# Designing a minibinder for ribosomal protein bL12c

The target is large ribosomal subunit protein bL12c from Mesangiospermae.

Target sequence: MSRINSARLTAADAPPVVEEKTEFDVVIDEVPSNARIATIKAVRALTNLALKEAKELIEGLPKKFKEGVSQEEAEEAKKQLEEAGAKVSIA

Starting binder: MSKAERVRRIKRLAYDMLRPEDLHQLEALEELIEENVEENFDKLSEEEMIEELKSLFRVLFPESFERWKRRNNQ

The two are predicted to dock like this:
């Protein structure tokens, strides 16, 4: 009868979007107050920023921490920042 | 003045600024101070480093910083 209604059973005609990204951005979303110093320390270890620059980064959250890095580098940064107590996303 | 003496003085001030509920962050803060002094001993005076510490507290612990200021200015 209607050719249009049956088309909704295969809503994912395109394969699931599993695009192979080669570059990732690490975003620091939030730092609880009890973790701010530890997070600044981790940021400086990962980036070699001066103390003032690391402080300014934490002031402007959410903020991109790293841009255009490999998946492995992004995951390692996220791991270290989360161990310090920060909330981190990889985009 | 030696790096060690400057580190000790700045750590003492940082301890004085922390509230009891923030003391769990003291170790990380002390390490941060040690690193900053090591990197910048020849570039910044003790007074400049103290102002950096105050600026850090103003941003990260504004309520603690305001309480510390009232205690020390009144």
């Amino acid at each position: 009868m209607s050719r249009i209604n049956s088309a909704r059973l295969t809503a994912a005609d395109a394969p699931p979007v599993v695009e192979e990204k080669t570059e990732f951005d690490v975003v620091i979303d939030e730092v609880p107050s009890n973790a701010r110093i530890a997070t600044i320390k981790a940021v400086r270890a990962l980036t070699n920023l001066a103390l003032k620059e690391a402080k300014e980064l934490i002031e402007g959250l959410p903020k991109k921490f790293k841009e255009g890095v490999s998946q492995e580098e992004a995951e390692e940064a996220k791991k270290q920042l989360e161990e310090a107590g920060a909330k981190v996303s990889i985009a | 003045m030696s790096k060690a003496e400057r580190v000790r003085r700045i750590k003492r001030l940082a301890y004085d600024m922390l509230r009891p509920e923030d003391l769990h962050q003291l170790e990380a803060l002390e390490e941060l101070i040690e690193e900053n002094v090591e990197e910048n001993f020849d570039k910044l005076s003790e007074e400049e480093m103290i102002e950096e510490l105050k600026s850090l507290f103003r941003v990260l612990f504004p309520e603690s910083f305001e309480r510390w200021k009232r205690r020390n200015n009144q």

All structures and effects described here are computed predictions about the binding interface, not measurements.

## 1. V59F

What does V59F, in the binder's third helix, do to the starting design?

The modelled interaction gets stronger. Valine packs against target K55 and E59. Phenylalanine keeps both, reaches R36 and I58, and hydrogen-bonds to R36 through its backbone. The larger ring probably covers more of the nonpolar surface these side chains offer. This mutant becomes the reference, the design to beat.

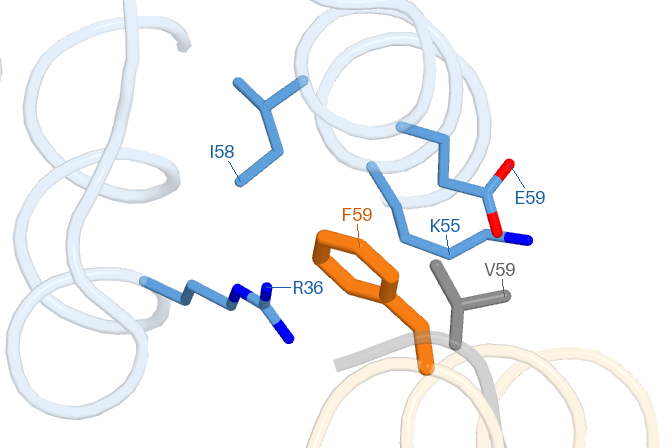
V59F is shown with the old side chain in gray, the new one in orange, and target R36, K55, I58 and E59 in blue. Each close-up shows one of several predicted models, with close polar atoms joined by dashes; the description keeps to bonds found in a majority of the models.

## 2. A28D and E35Q

How does the reference respond to A28D and E35Q in its second helix?

Predicted affinity falls. Aspartate keeps alanine's contact with target I37 and adds A38 and a salt bridge to K41. Glutamine, however, replaces glutamate's salt bridges to target K41 and R44 with a hydrogen bond to R44. The trade may be a poor one, though neither change is tested alone. The reference stays.

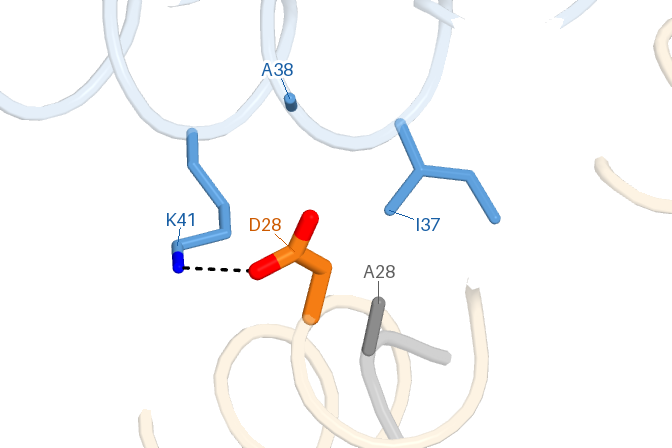
A28D is shown with target I37, A38 and K41.

## 3. A28D, E35Q and N36M

What if the same two changes come with N36M, also in the second helix?

This mutant is expected to be a stronger binder than the reference. Binder D28 again pairs with target K41, and Q35 with R44. Only N36M separates this mutant from the previous one, so it accounts for the difference. Both asparagine and methionine touch target L51, but the nonpolar methionine presumably suits a leucine better. Binder E39 also gains a hydrogen bond to the target's L51 backbone, and binder E52 a salt bridge to target K52. All three changes carry forward.

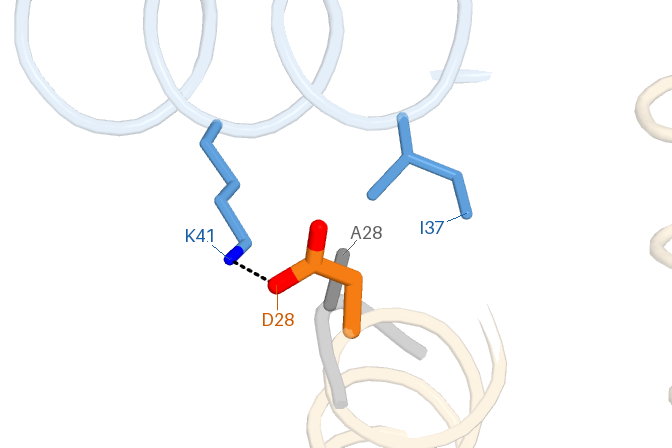
A28D is shown with target I37 and K41.

## 4. E52N

Can neutral asparagine stand in for glutamate in the third helix, as E52N?

Predicted affinity falls sharply. Glutamate forms a salt bridge with target K52, whereas the shorter asparagine makes no lasting contact. This suggests that negative charge matters here, and E52 is kept.

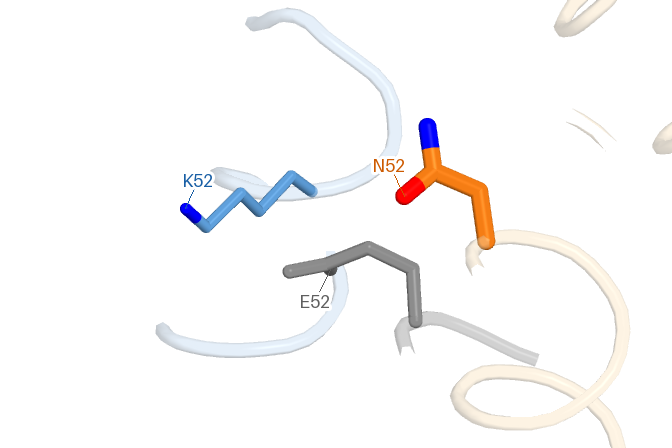
E52N is shown with target K52.

## 5. D28Y, S55Y and L56N

What follows from D28Y in the second helix with S55Y and L56N in the third?

The modelled interaction gets much weaker, and the binder can no longer be placed reliably. The changes remove the acid paired with target K41, the serine hydrogen-bonded to target K55, and a leucine grazing target I40, L51 and K55. Lost charge or crowding by the tyrosines could be responsible. None is kept.

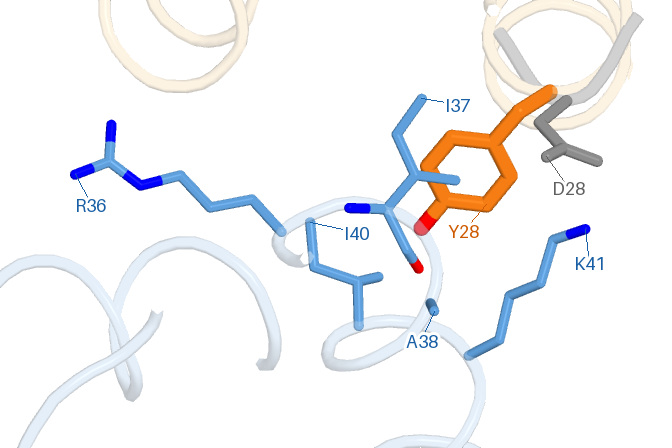
D28Y, laid onto the reference's pose, is shown with target R36, I37, A38, I40 and K41.

## 6. E31W, L56W and L60H

How do three rings fare: E31W in the second helix, and L56W and L60H in the third?

The result is expected to be a far weaker binder. W31 lies against target I37, I40 and K41, but gives up glutamate's salt bridge to K41. W56 presses on target residues that leucine only grazes, and H60 keeps the contacts with target R36 and I37. The salt bridge from binder E52 also disappears. Extra packing apparently cannot repay the lost charge pairs, and the reference holds.

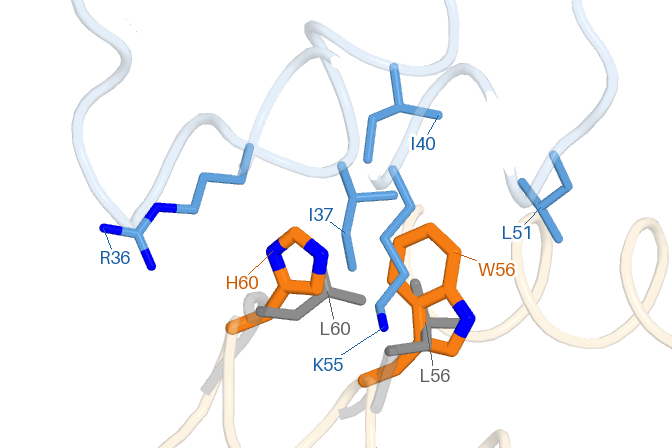
L60H and L56W are shown with target R36, I37, I40, L51 and K55.

## 7. Q25I and F59V

What happens when Q25I, in the loop before the second helix, accompanies the reversion F59V?

Predicted affinity drops steeply, leaving no trustworthy bound arrangement. In the reference, Q25 rests on target I37, while F59 spans target R36, I40, K55, I58 and E59. Losing the ring plausibly hurts, given mutant 1, but isoleucine may contribute too. Both changes are dropped.

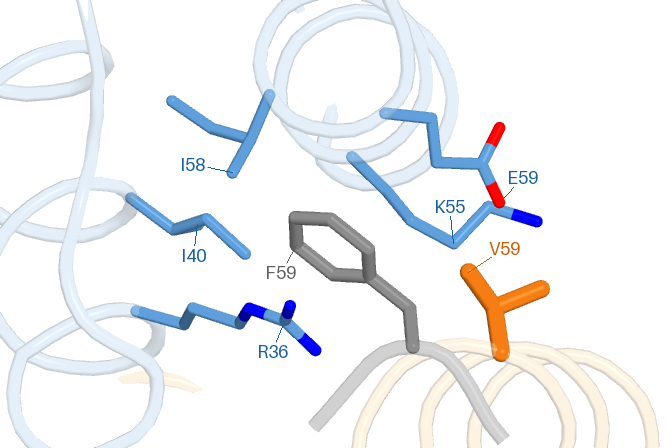
F59V is shown with target R36, I40, K55, I58 and E59.

## 8. L60A and R67E

What is the effect of L60A in the third helix together with R67E in the fourth?

The modelled interaction gets stronger. Alanine keeps leucine's contact with target I37 but releases R36, and neither residue at position 67 steadily touches the target. Binder Q25 gains contact with target N34 and a hydrogen bond to the I37 backbone, and binder L29 meets I37, although E52 loses its salt bridge. A smaller side chain may let the binder settle differently, or added negative charge may suit this basic surface. The two cannot be separated, and both enter the new reference.

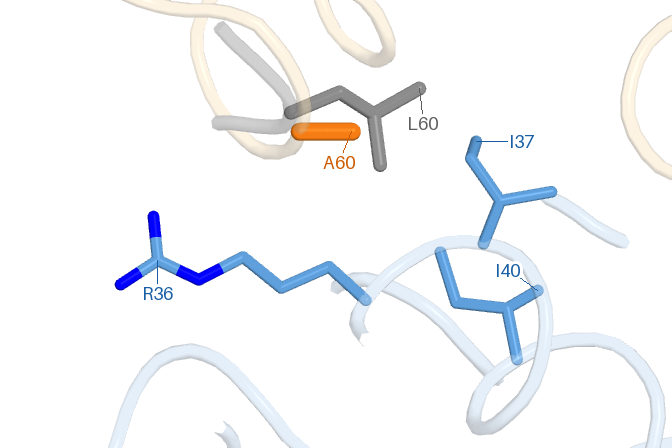
L60A is shown with target R36, I37 and I40.

## 9. L56M, F59Y and F61M

Are L56M and F59Y in the third helix, with F61M in the following loop, tolerated?

The mutant is expected to bind far more weakly. M56 keeps target L51 but loses I37. Y59 adds a hydrogen bond to the target's I58 backbone but loses I40, and M61 touches I37 as phenylalanine does. Thinner packing on the two isoleucines may explain the decline. The reference is unchanged.

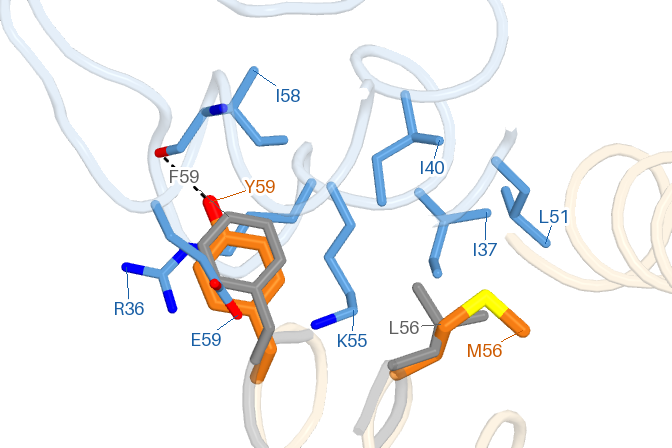
F59Y and L56M are shown with target R36, I37, I40, L51, K55, I58 and E59.

## 10. Q25R, E52M and A60L

What comes of Q25R in the loop, combined with E52M and A60L in the third helix?

Predicted affinity falls a long way. Glutamine hydrogen-bonds to the target backbone at N34 and I37, residues that arginine merely brushes. Methionine, like glutamate, hardly reaches target K52, and L60 regains target R36. Adding a positive charge and removing a negative one probably suits this basic surface poorly. None carries forward.

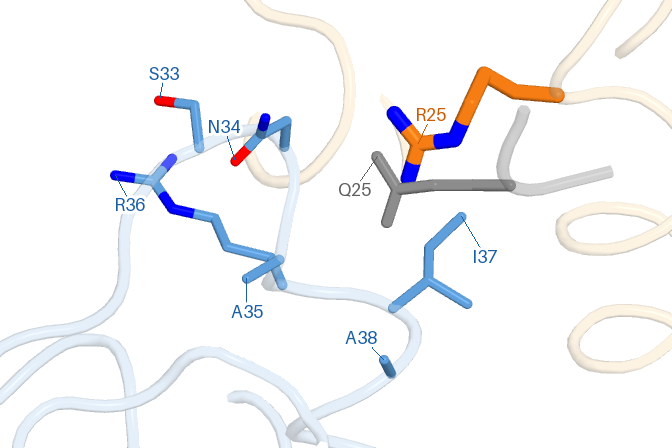
Q25R is shown with target S33, N34, A35, R36, I37 and A38.

## 11. E52K

Does reversing one charge in the third helix, with E52K, matter?

The modelled interaction becomes much weaker. Both side chains only skim target K52, so direct contacts do not explain it. Charge acts over a distance, however, and repulsion likely replaces attraction, consistent with E52N. Glutamate stays.

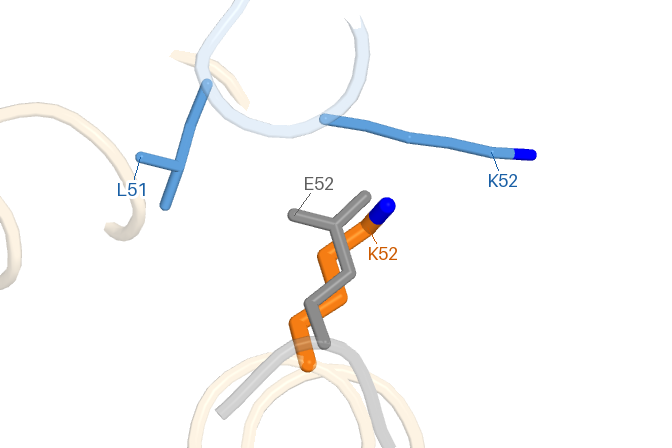
E52K is shown with target L51 and K52.

## 12. L56M and F61L

How does the binder take two nonpolar swaps, L56M in the third helix and F61L in the loop beyond?

It is expected to be a weaker binder. M56 still touches target I37 and L51, and L61 still touches I37, while binder Q25 loses its backbone hydrogen bonds. Side-chain shape may matter, but the contacts give no clear cause. The reference remains.

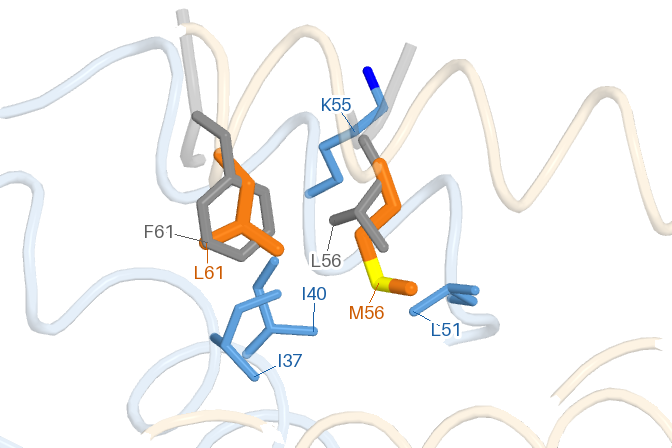
L56M and F61L are shown with target I37, I40, L51 and K55.

## 13. L29V

What does shortening a second-helix side chain with L29V do?

Predicted affinity is essentially unchanged. Valine packs against target I37 as leucine does. Binder Q25 loses the same hydrogen bonds as in mutant 12, suggesting that their loss alone costs little. With nothing gained, L29 is retained.

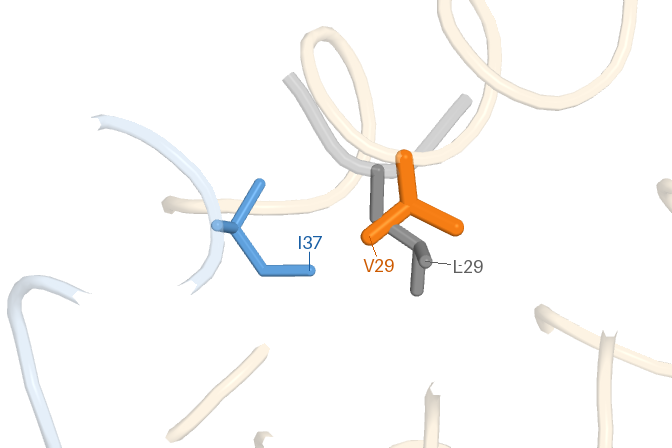
L29V is shown with target I37.

## 14. D28E, L56A and A60M

Where do D28E in the second helix, and L56A and A60M in the third, leave the binder?

The modelled interaction gets far weaker. E28 touches target I37 and K41 but lacks aspartate's salt bridge. A56 loses target I37, while M60 extends to I40. The missing charge pair and redistributed bulk are both possible causes, and all three changes are discarded.

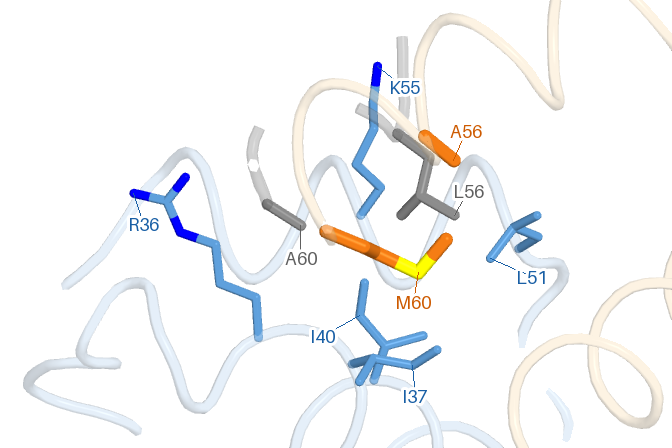
A60M and L56A are shown with target R36, I37, I40, L51 and K55.

## 15. L29M, E31R and L32H

What happens when the second helix receives L29M, E31R and L32H?

Predicted affinity plunges, and the binder's position becomes uncertain. In the reference, L29 touches target I37, E31 pairs with K41, and L32 nestles among I37, I40, K41 and L51. Arginine could repel K41, and polar histidine may fit the nonpolar patch badly. The reference stands.

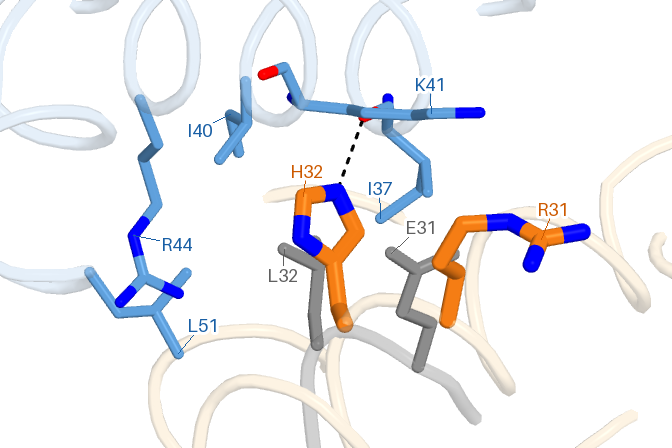
L32H and E31R are shown with target I37, I40, K41, R44 and L51.

## 16. E52K and F59K

How do two lysines in the third helix, E52K and F59K, behave?

This is expected to be a much weaker binder, with no dependable placement. E52K is already damaging alone. F59K also replaces the broadly packed ring with a positive charge near target R36 and K55, which may compound the harm. Neither is kept.

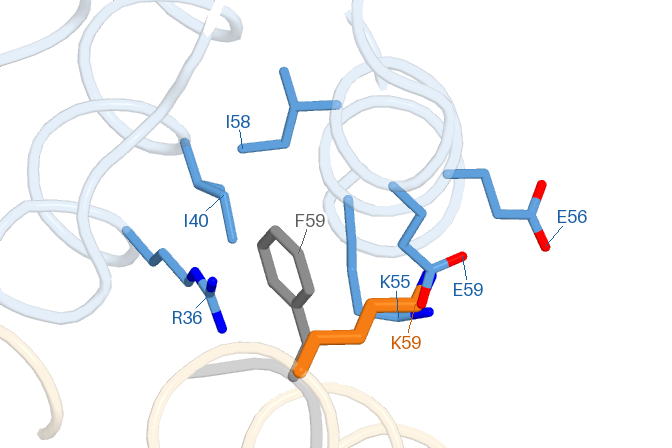
F59K, laid onto the reference's pose, is shown with target R36, I40, K55, E56, I58 and E59.

## 17. Q25F, E31N and E52A

What do Q25F in the loop, E31N in the second helix and E52A in the third do together?

Predicted affinity falls heavily, and the model cannot settle on a complex. The changes remove the glutamine contacting target N34 and I37, the salt bridge to K41 and the acid near K52. Losing two negative charges is a plausible cause, and the reference is kept.

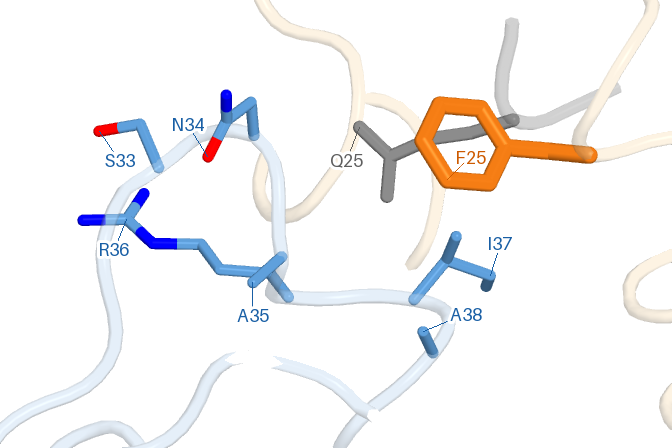
Q25F is shown with target S33, N34, A35, R36, I37 and A38.

## What the predictions favor

The best design is mutant 8, carrying A28D, E35Q, N36M, V59F, L60A and R67E. Its interface is confidently modelled, and it is expected to bind far more strongly than the starting design.

Its sequence: MSKAERVRRIKRLAYDMLRPEDLHQLEDLEELIEQMVEENFDKLSEEEMIEELKSLFRFAFPESFEEWKRRNNQ

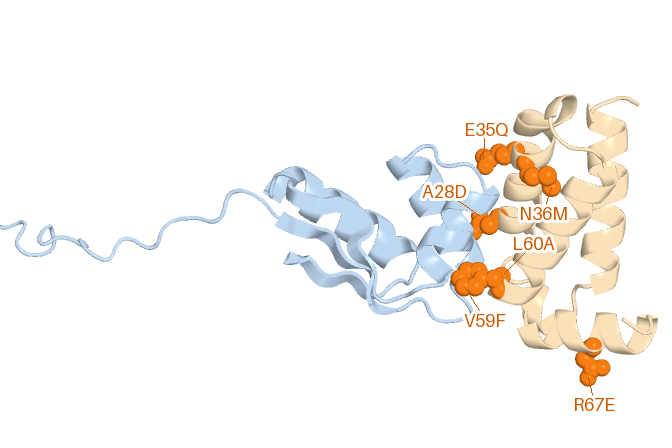
The whole complex is shown with the target in pale blue, the binder in pale orange, and side chains that differ from the start as orange spheres.

The predictions favor nonpolar side chains over target I37, I40 and L51, supplied by binder L32, M36, L56 and F61, with leucine or valine at position 29. They favor phenylalanine at binder position 59, reaching from target R36 to I58 and E59. The clearest evidence is for F59 and M36, while the small A60 is supported only alongside E67.

Around this patch, the predictions favor acids facing the target's basic residues: binder D28 and E31 at K41, E39 at R44, and E52 near K52, even without steady contact. Binder Q25, Q35 and S55 add hydrogen bonds, though their individual worth is unresolved. Avoid removing or reversing the charge at binder position 52. Combinations that add positive charge, swap acids for bulky rings or disturb the nonpolar packing also lower predicted affinity.